The starting design is an 85-residue minibinder set against an FHA domain-containing protein from Gemmataceae.

Target sequence: MRARLVSADGGPAIDLTKDMTLFGRDEDCDVRLEHKSVSKLHCVIVKTDGLLLLRDLGSTNGTRVNGQRVRRAALLPNDALAVANLKFVVKFGAELEKEDAEAGAKAKNDALAAQLRRNALPDVYPEPKTPKG

Starting binder sequence: GPPDEEAERRITIRRLIRALKRLQDLLQALREGRRPVDERVVDFVERMQRVVEDAVENYPDRRIRALAEVLLLFIRRIRRYIRQQ

This is the structural model for those sequences.
Amino acid sequence: MRARLVSADGGPAIDLTKDMTLFGRDEDCDVRLEHKSVSKLHCVIVKTDGLLLLRDLGSTNGTRVNGQRVRRAALLPNDALAVANLKFVVKFGAELEKEDAEAGAKAKNDALAAQLRRNALPDVYPEPKTPKG
Amino acid sequence: GPPDEEAERRITIRRLIRALKRLQDLLQALREGRRPVDERVVDFVERMQRVVEDAVENYPDRRIRALAEVLLLFIRRIRRYIRQQ
Repeated sequence: MRARLVSADGGPAIDLTKDMTLFGRDEDCDVRLEHKSVSKLHCVIVKTDGLLLLRDLGSTNGTRVNGQRVRRAALLPNDALAVANLKFVVKFGAELEKEDAEAGAKAKNDALAAQLRRNALPDVYPEPKTPKG
Repeated sequence: GPPDEEAERRITIRRLIRALKRLQDLLQALREGRRPVDERVVDFVERMQRVVEDAVENYPDRRIRALAEVLLLFIRRIRRYIRQQ
């Protein structure tokens, strides 16, 4: 499954070519977001069975989906994703595969996404601040 | 003391990131047929699960817990792939 994040601020798109993509300021991140509001290890997106699962990694300024701060979320096509103050639009599934695939692939992705929405992840609370020793 | 604990947490976090990258590379290699599903693959995945479980048990840290959740999701995905082979 191909997926990408389209920057809402006119920056370059980010292709999610790996099954797991780590976001943050740390040099070990797959996508280095060199902005002070972004944590060293901010969030991760995992591609699984035609879906994108987002996990915040205890970030200071939060990860938001459609304006709501989340610890965990299933991302849908056209969701608004904010990594701290950096904003993106999520693209995957049928939009990227229409040219190569039959209508069946689109219907399968839509059905799976709808099923996951009915079993939506719990409402998330803001992550507590990183503890200080 | 607290400085020693933070240093250990940072070391643990780096180990978990390396485990994530290794598991990602493994799954990609398995899917592309570059690596056969064998006992070495199964043993590696089991070792990574132990690394994750030990890290969570030894360090009550939100960064470590969040990384562990991601690692465990990925480990389950690899195991499901292995069973389907």

The binder meets the target with helices 1 and 3. On helix 1, Arg14, Lys21 and Arg31 pair with the target's loop residues Asp28, Asp30 and Asp19, respectively, while Ile17 and Leu20 cover target Leu22, Leu41 and Met20. On helix 3, Ala66 and Leu67 rest on target Leu57, and Val70 and Phe74 lie across strands bearing target Met20, Val44, Val46 and Arg55.

All structures and binding effects here are computed estimates that only experiments could confirm. Each design is made from, and compared with, the best so far, called the parent sequence. Swaps are always in the binder and carry forward only where stated.

## Design 1: positions 17, 66 and 69

With proline in place of Ile17, isoleucine in place of Ala66 and glutamine in place of Glu69, the binder is predicted to fall far behind the parent sequence. No reliable bound arrangement emerges. Ile17 covers target Leu22 and Leu41 in the parent, Ala66 meets target Leu57, and Glu69 grazes target Arg72. Proline disrupts helices and is a plausible cause, but the swaps cannot be separated.

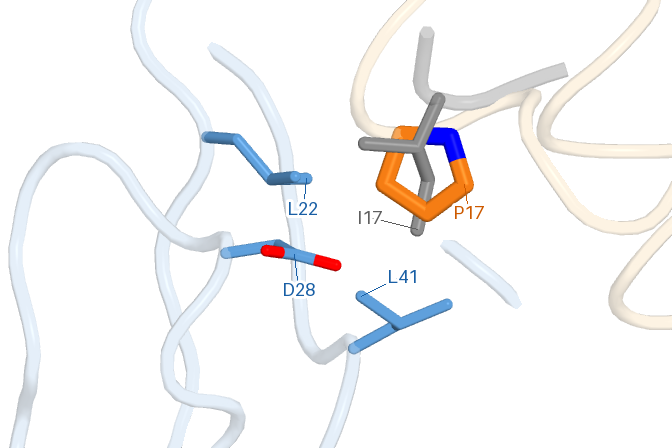
Proline in place of Ile17, overlaid on the parent's arrangement near target Leu22, Asp28 and Leu41, with the old side chain gray, the new one orange and target residues blue. The close-ups each come from a single predicted structure, whose polar contacts are dashed; the description keeps to bonds found in a majority of the models.

## Design 2: positions 31, 63 and 67

Asparagine in place of Arg31, leucine in place of Arg63 and valine in place of Leu67 appear to compromise modelled binding severely, leaving the binder's placement uncertain. Asparagine lacks the charge that pairs Arg31 with target Asp19, and valine has less reach than Leu67 toward target Leu57, which Arg63 only brushes. Any of these swaps may contribute.

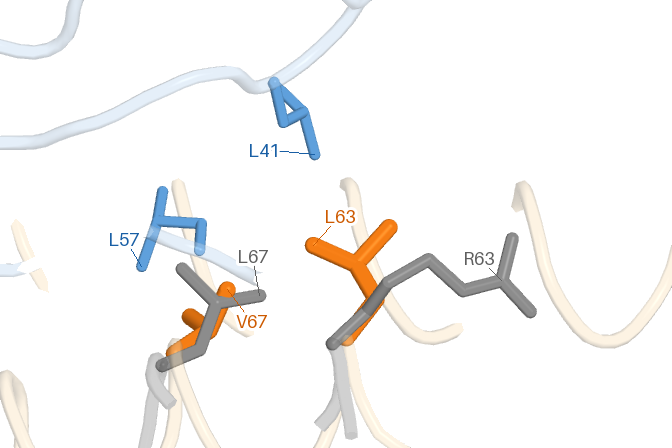
Leucine in place of Arg63 and valine in place of Leu67, near target Leu41 and Leu57.

## Design 3: position 14

Glutamate in place of Arg14 gives a predicted looser binder than the parent sequence. The salt bridge to target Asp28 disappears, and the glutamate finds no lasting partner. A negative charge probably suits this aspartate-rich loop poorly.

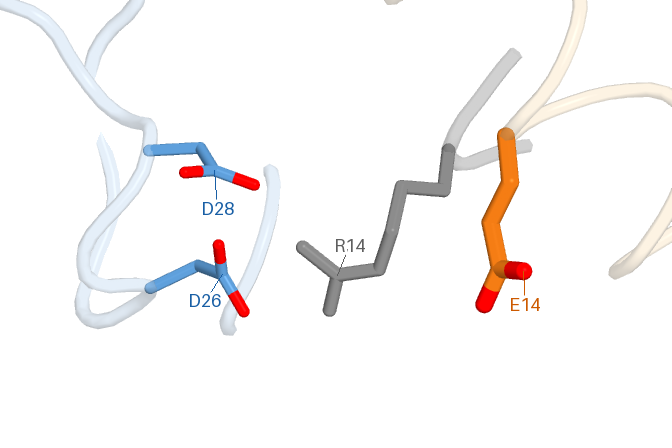
Glutamate in place of Arg14, near target Asp26 and Asp28.

## Design 4: position 66

With phenylalanine in place of Ala66, the binder is expected to underperform the parent sequence. The ring keeps the contact with target Leu57 and reaches target Arg71, but binder Phe74 loses target Val46. Bulk here may disturb the seating of helix 3 farther along.

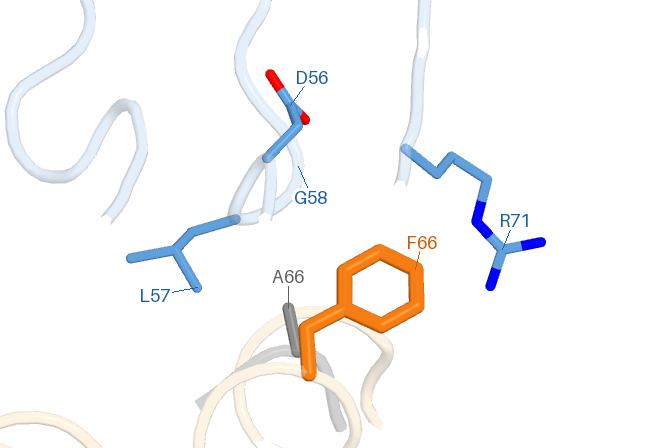
Phenylalanine in place of Ala66, near target Asp56, Leu57, Gly58 and Arg71.

## Design 5: positions 17, 27 and 74

Leucine in place of Ile17, asparagine in place of Leu27 and tyrosine in place of Phe74 sharply weaken predicted binding. The complex cannot be modelled with confidence. In the parent, Ile17 lies on target Leu22 and Leu41, Phe74 on target Asp19, Met20 and Val46, and Leu27 only skims target Asp19. The swaps alter nonpolar side chains on both helices, and none can be singled out.

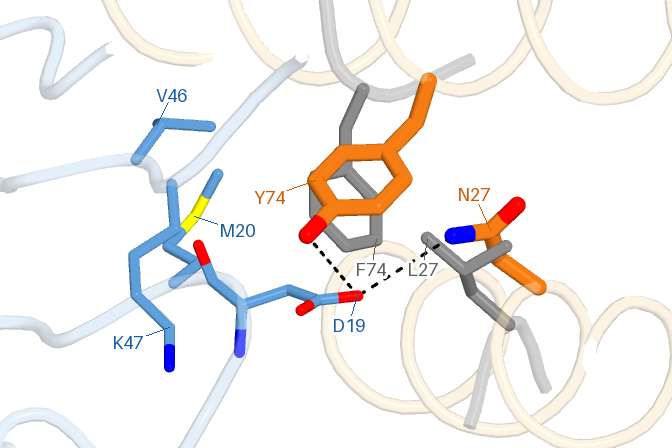
Tyrosine in place of Phe74 and asparagine in place of Leu27, near target Asp19, Met20, Val46 and Lys47.

## Design 6: position 70

Arginine in place of Val70 yields a binder computed to be much looser than the parent sequence. Valine fits against target Val44 and Arg55, whereas the variant has no dependable placement. A long, positive side chain probably crowds this largely nonpolar spot and repels target Arg55.

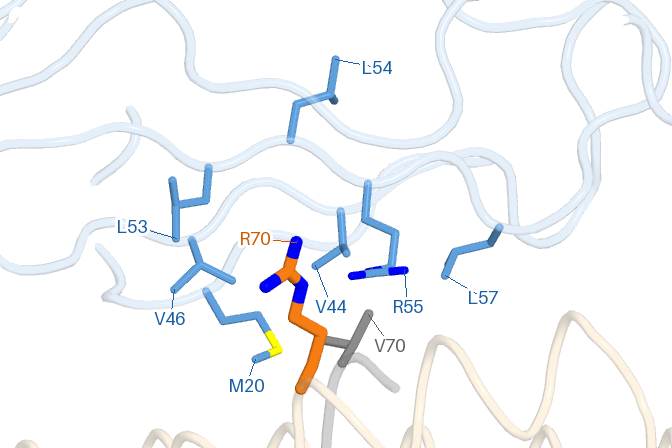
Arginine in place of Val70, near target Met20, Val44, Val46, Arg55 and Leu57.

## Design 7: position 62

With tryptophan in place of Arg62, the binder is predicted to perform like the parent sequence. Arginine has no stable partner, while tryptophan lies against target Asp56, Gly58 and Arg71. Binder Arg63 gains contact with target Leu57 and Gly58, but binder Ala66 leaves target Leu57, so gains and losses may cancel.

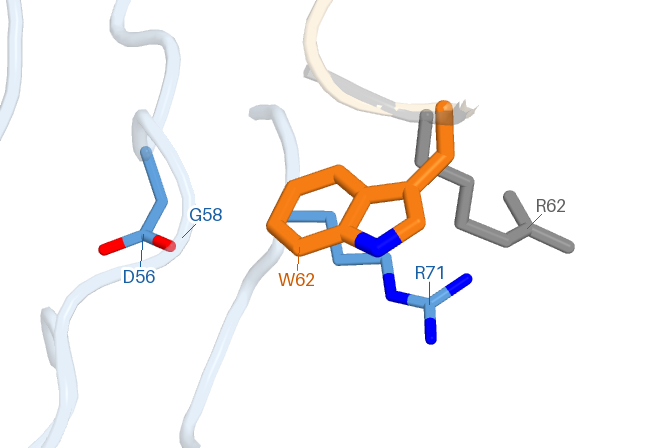
Tryptophan in place of Arg62, with the old binder overlaid on the new arrangement, near target Asp56, Gly58 and Arg71.

## Design 8: position 70

Leucine in place of Val70 appears to reduce modelled binding. Both side chains touch target Val44 and Arg55, so the contacts do not explain the decline. Together with the arginine result, it suggests limited room here.

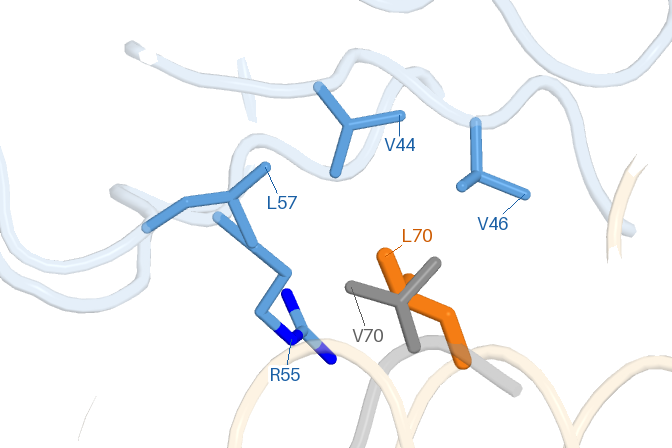
Leucine in place of Val70, near target Val44, Val46, Arg55 and Leu57.

## Design 9: position 62

Glutamate in place of Arg62 gives a predicted tighter binder and becomes the parent sequence. The previously unpartnered position forms a salt bridge with target Arg71, and binder Ala66 gains contact with target Arg55. Charge pairing seems to offer this arginine-rich patch something that tryptophan's broad surface does not.

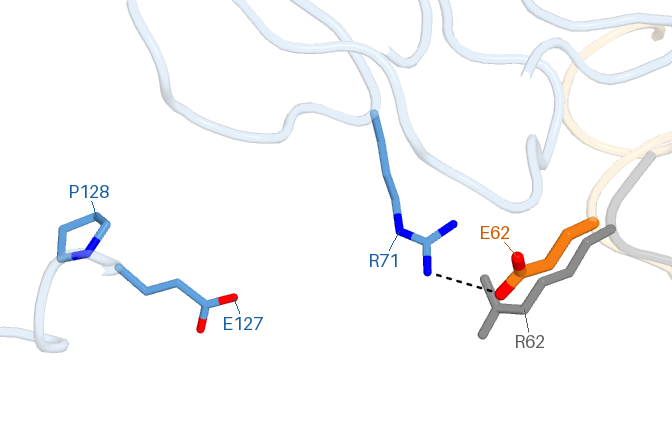
Glutamate in place of Arg62, near target Arg71, Glu127 and Pro128.

## Design 10: position 65

With aspartate in place of Arg65, the binder is expected to match the parent sequence. Arginine just reaches target Arg55, and aspartate has no consistent target contact. The position is probably too peripheral for a charge reversal to matter.

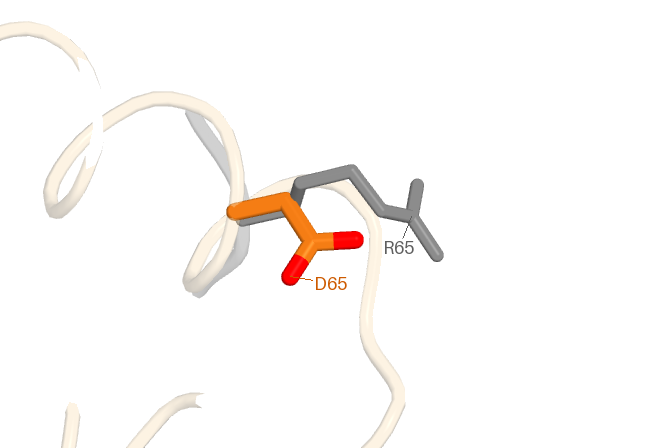
Aspartate in place of Arg65, with no target residue close enough to be drawn.

## Design 11: position 66

Lysine in place of Ala66 greatly impairs predicted binding. Alanine sits against target Arg55 and Leu57, while the lysine variant has no credible bound arrangement. As with phenylalanine, size is a likely problem, perhaps compounded by positive charge beside the target's arginines.

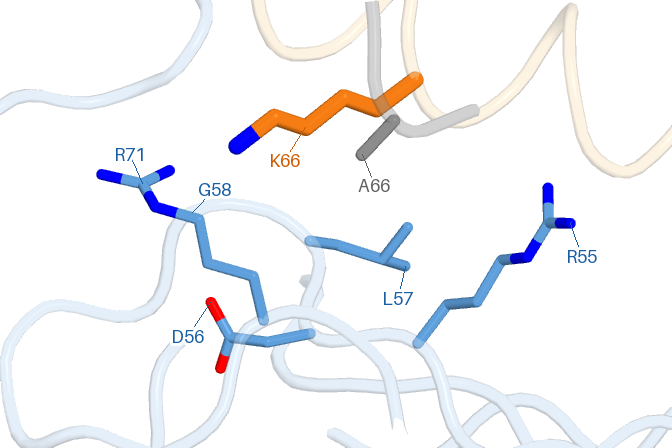
Lysine in place of Ala66, near target Arg55, Asp56, Leu57, Gly58 and Arg71.

## Design 12: position 62

Isoleucine in place of Glu62 leaves the binder looser than the parent sequence, by prediction. The salt bridge to target Arg71 gives way to contact with target Gly58, and binder Ala66 loses target Arg55. This undoes the contacts gained with glutamate and supports the inference that its charge matters.

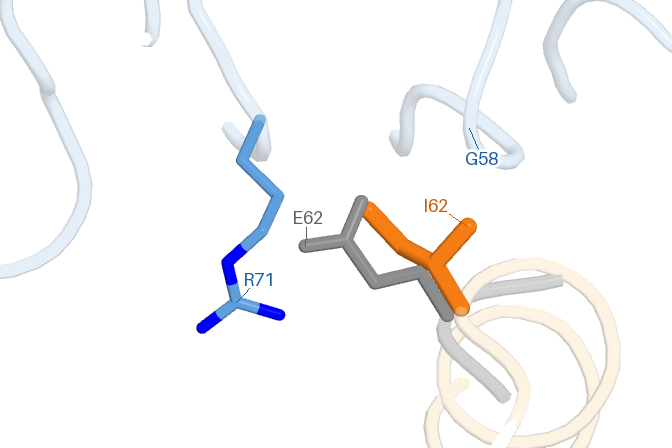
Isoleucine in place of Glu62, near target Gly58 and Arg71.

## Design 13: position 67

With serine in place of Leu67, the binder is predicted to do far worse than the parent sequence. Serine scarcely reaches target Leu57, and the binder shifts. Binder Glu62 now leans on target Arg71 and binder Arg63 on target Leu57 and Gly58, while binder Ala66 loses target Arg55. The leucine-to-leucine contact probably anchors helix 3.

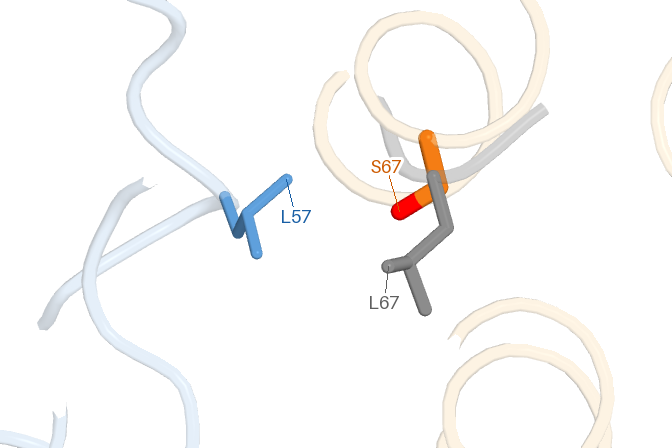
Serine in place of Leu67, near target Leu57.

## Design 14: position 77

Tyrosine in place of Arg77 appears to boost modelled binding and enters the parent sequence. Arginine forms a salt bridge with target Asp19 and a hydrogen bond to the backbone of target Lys47, whereas tyrosine only brushes target Thr48 and Asp49. The contacts do not account for the gain.

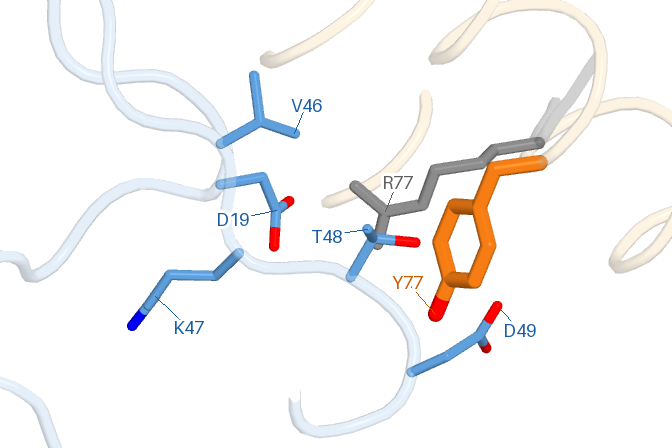
Tyrosine in place of Arg77, near target Asp19, Val46, Lys47, Thr48 and Asp49.

## Design 15: positions 20, 63 and 77

Alanine in place of Leu20, threonine in place of Arg63 and methionine in place of Tyr77 give a predicted tighter binder, and all three carry forward. Ala20 keeps the contact with target Met20. Thr63 hydrogen-bonds to the backbone of target Leu57, which arginine only grazed, and Met77 settles against target Thr48.

Elsewhere, binder Glu62 gains target Gly58 and binder Phe74 gains target Val46, while binder Val70 loses target Val44 and Arg55. The smaller side chains may let the helices reseat, but no single swap can take the credit.

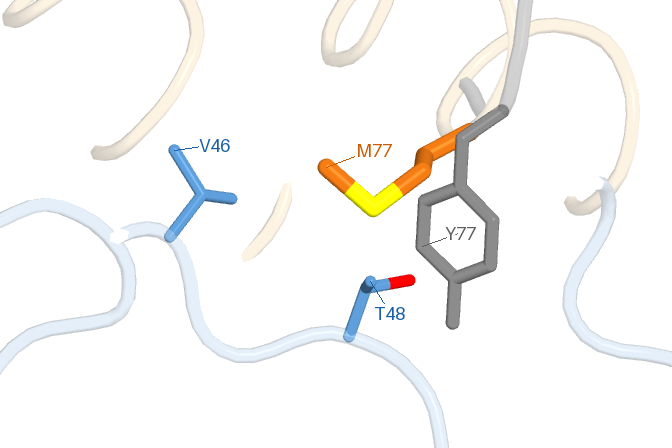
Methionine in place of Tyr77, with the old binder overlaid on the new arrangement, near target Val46 and Thr48.

## Design 16: position 74

With tyrosine in place of Phe74, the binder is computed to perform like the parent sequence. The ring stays on target Asp19 and Met20, giving up target Val46 and adding a hydrogen bond to target Asp19. Smaller exchanges occur elsewhere, with target Leu41 losing binder Ile17 but gaining binder Ile13 and Thr63. Tolerance here hints that tyrosine alone does not explain design 5, although the parents differ.

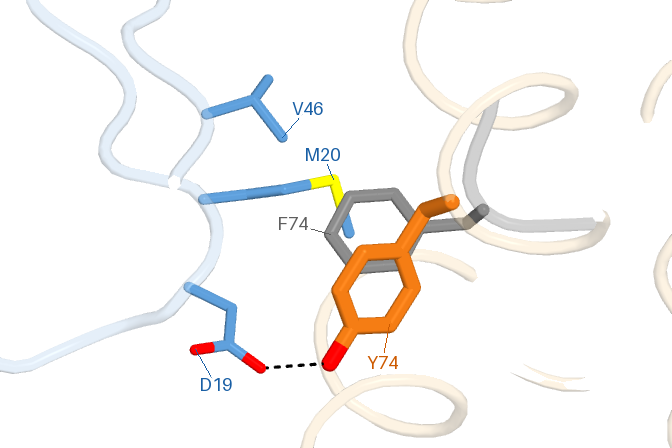
Tyrosine in place of Phe74, near target Asp19, Met20 and Val46.

## Design 17: position 69

Methionine in place of Glu69 weakens predicted binding. Glutamate by now forms salt bridges with target Arg55 and Arg72, whereas methionine merely rests on target Arg55. Binder Glu62 also loses its bridge to target Arg55 and nears the like-charged target Asp56, and binder Phe74 leaves target Val46. The two glutamates seem to work as a network.

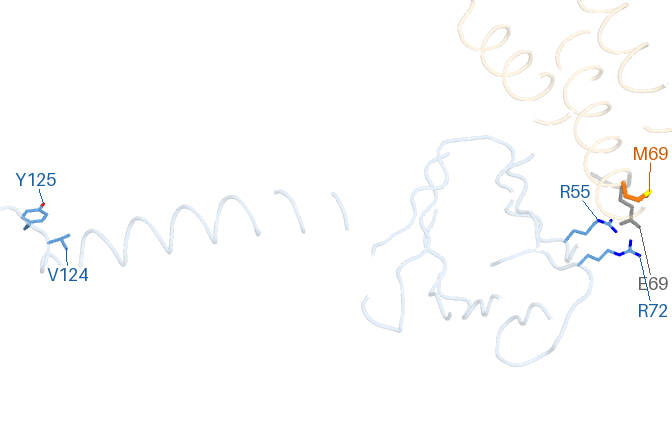
Methionine in place of Glu69, near target Arg55, Arg72, Val124 and Tyr125.

## Design 18: position 80

Tyrosine in place of Arg80 gives a binder predicted to be on par with the parent sequence. The salt bridge to target Asp49 is lost with nothing stable replacing it. That pairing, at the edge of the interface, probably contributes little.

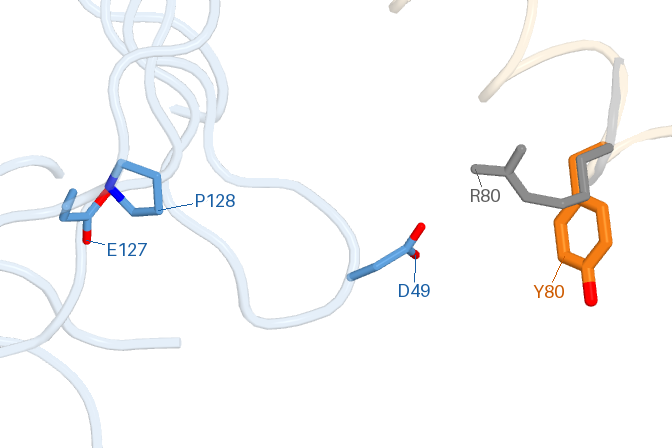
Tyrosine in place of Arg80, near target Asp49, Glu127 and Pro128.

## The final design and the target's preferences

Design 15 is the best overall, with a confidently modelled interface and predicted binding far better than the start's. It has alanine in place of Leu20, glutamate in place of Arg62, threonine in place of Arg63 and methionine in place of Arg77.

Final binder sequence: GPPDEEAERRITIRRLIRAAKRLQDLLQALREGRRPVDERVVDFVERMQRVVEDAVENYPDETIRALAEVLLLFIRMIRRYIRQQ

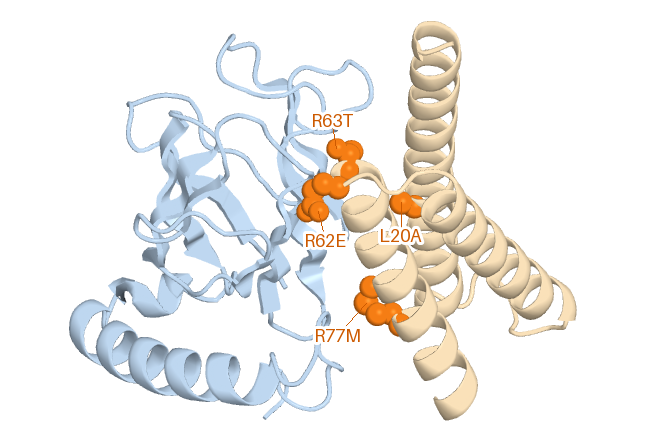
The final complex, with the target pale blue, the binder pale orange and side chains that differ from the start as orange spheres.

The predictions favor a nonpolar center flanked by complementary charges. On helix 1, Arg14 supplies positive charge for target Asp26 and Asp28. On helix 3, Glu62 and Glu69 supply negative charge for target Arg55, Arg71 and Arg72. Between them, position 67 calls for a nonpolar side chain like leucine against target Leu57, while positions 66 and 70 do best with compact alanine and valine. Position 74 accepts either phenylalanine or tyrosine over target Met20, and position 77 does better uncharged in the designs tried.

Ile17 on target Leu22 and Leu41, Ala20 on target Met20, Arg31 at target Asp19 and Thr63 at the backbone of target Leu57 also belong to the favored interface, though none is tested alone. Positions 65 and 80 look tolerant. The predictions argue against negative charge at 14, large or positive side chains at 66 and 70, a small polar residue at 67, and nonpolar replacements for the glutamates at 62 and 69.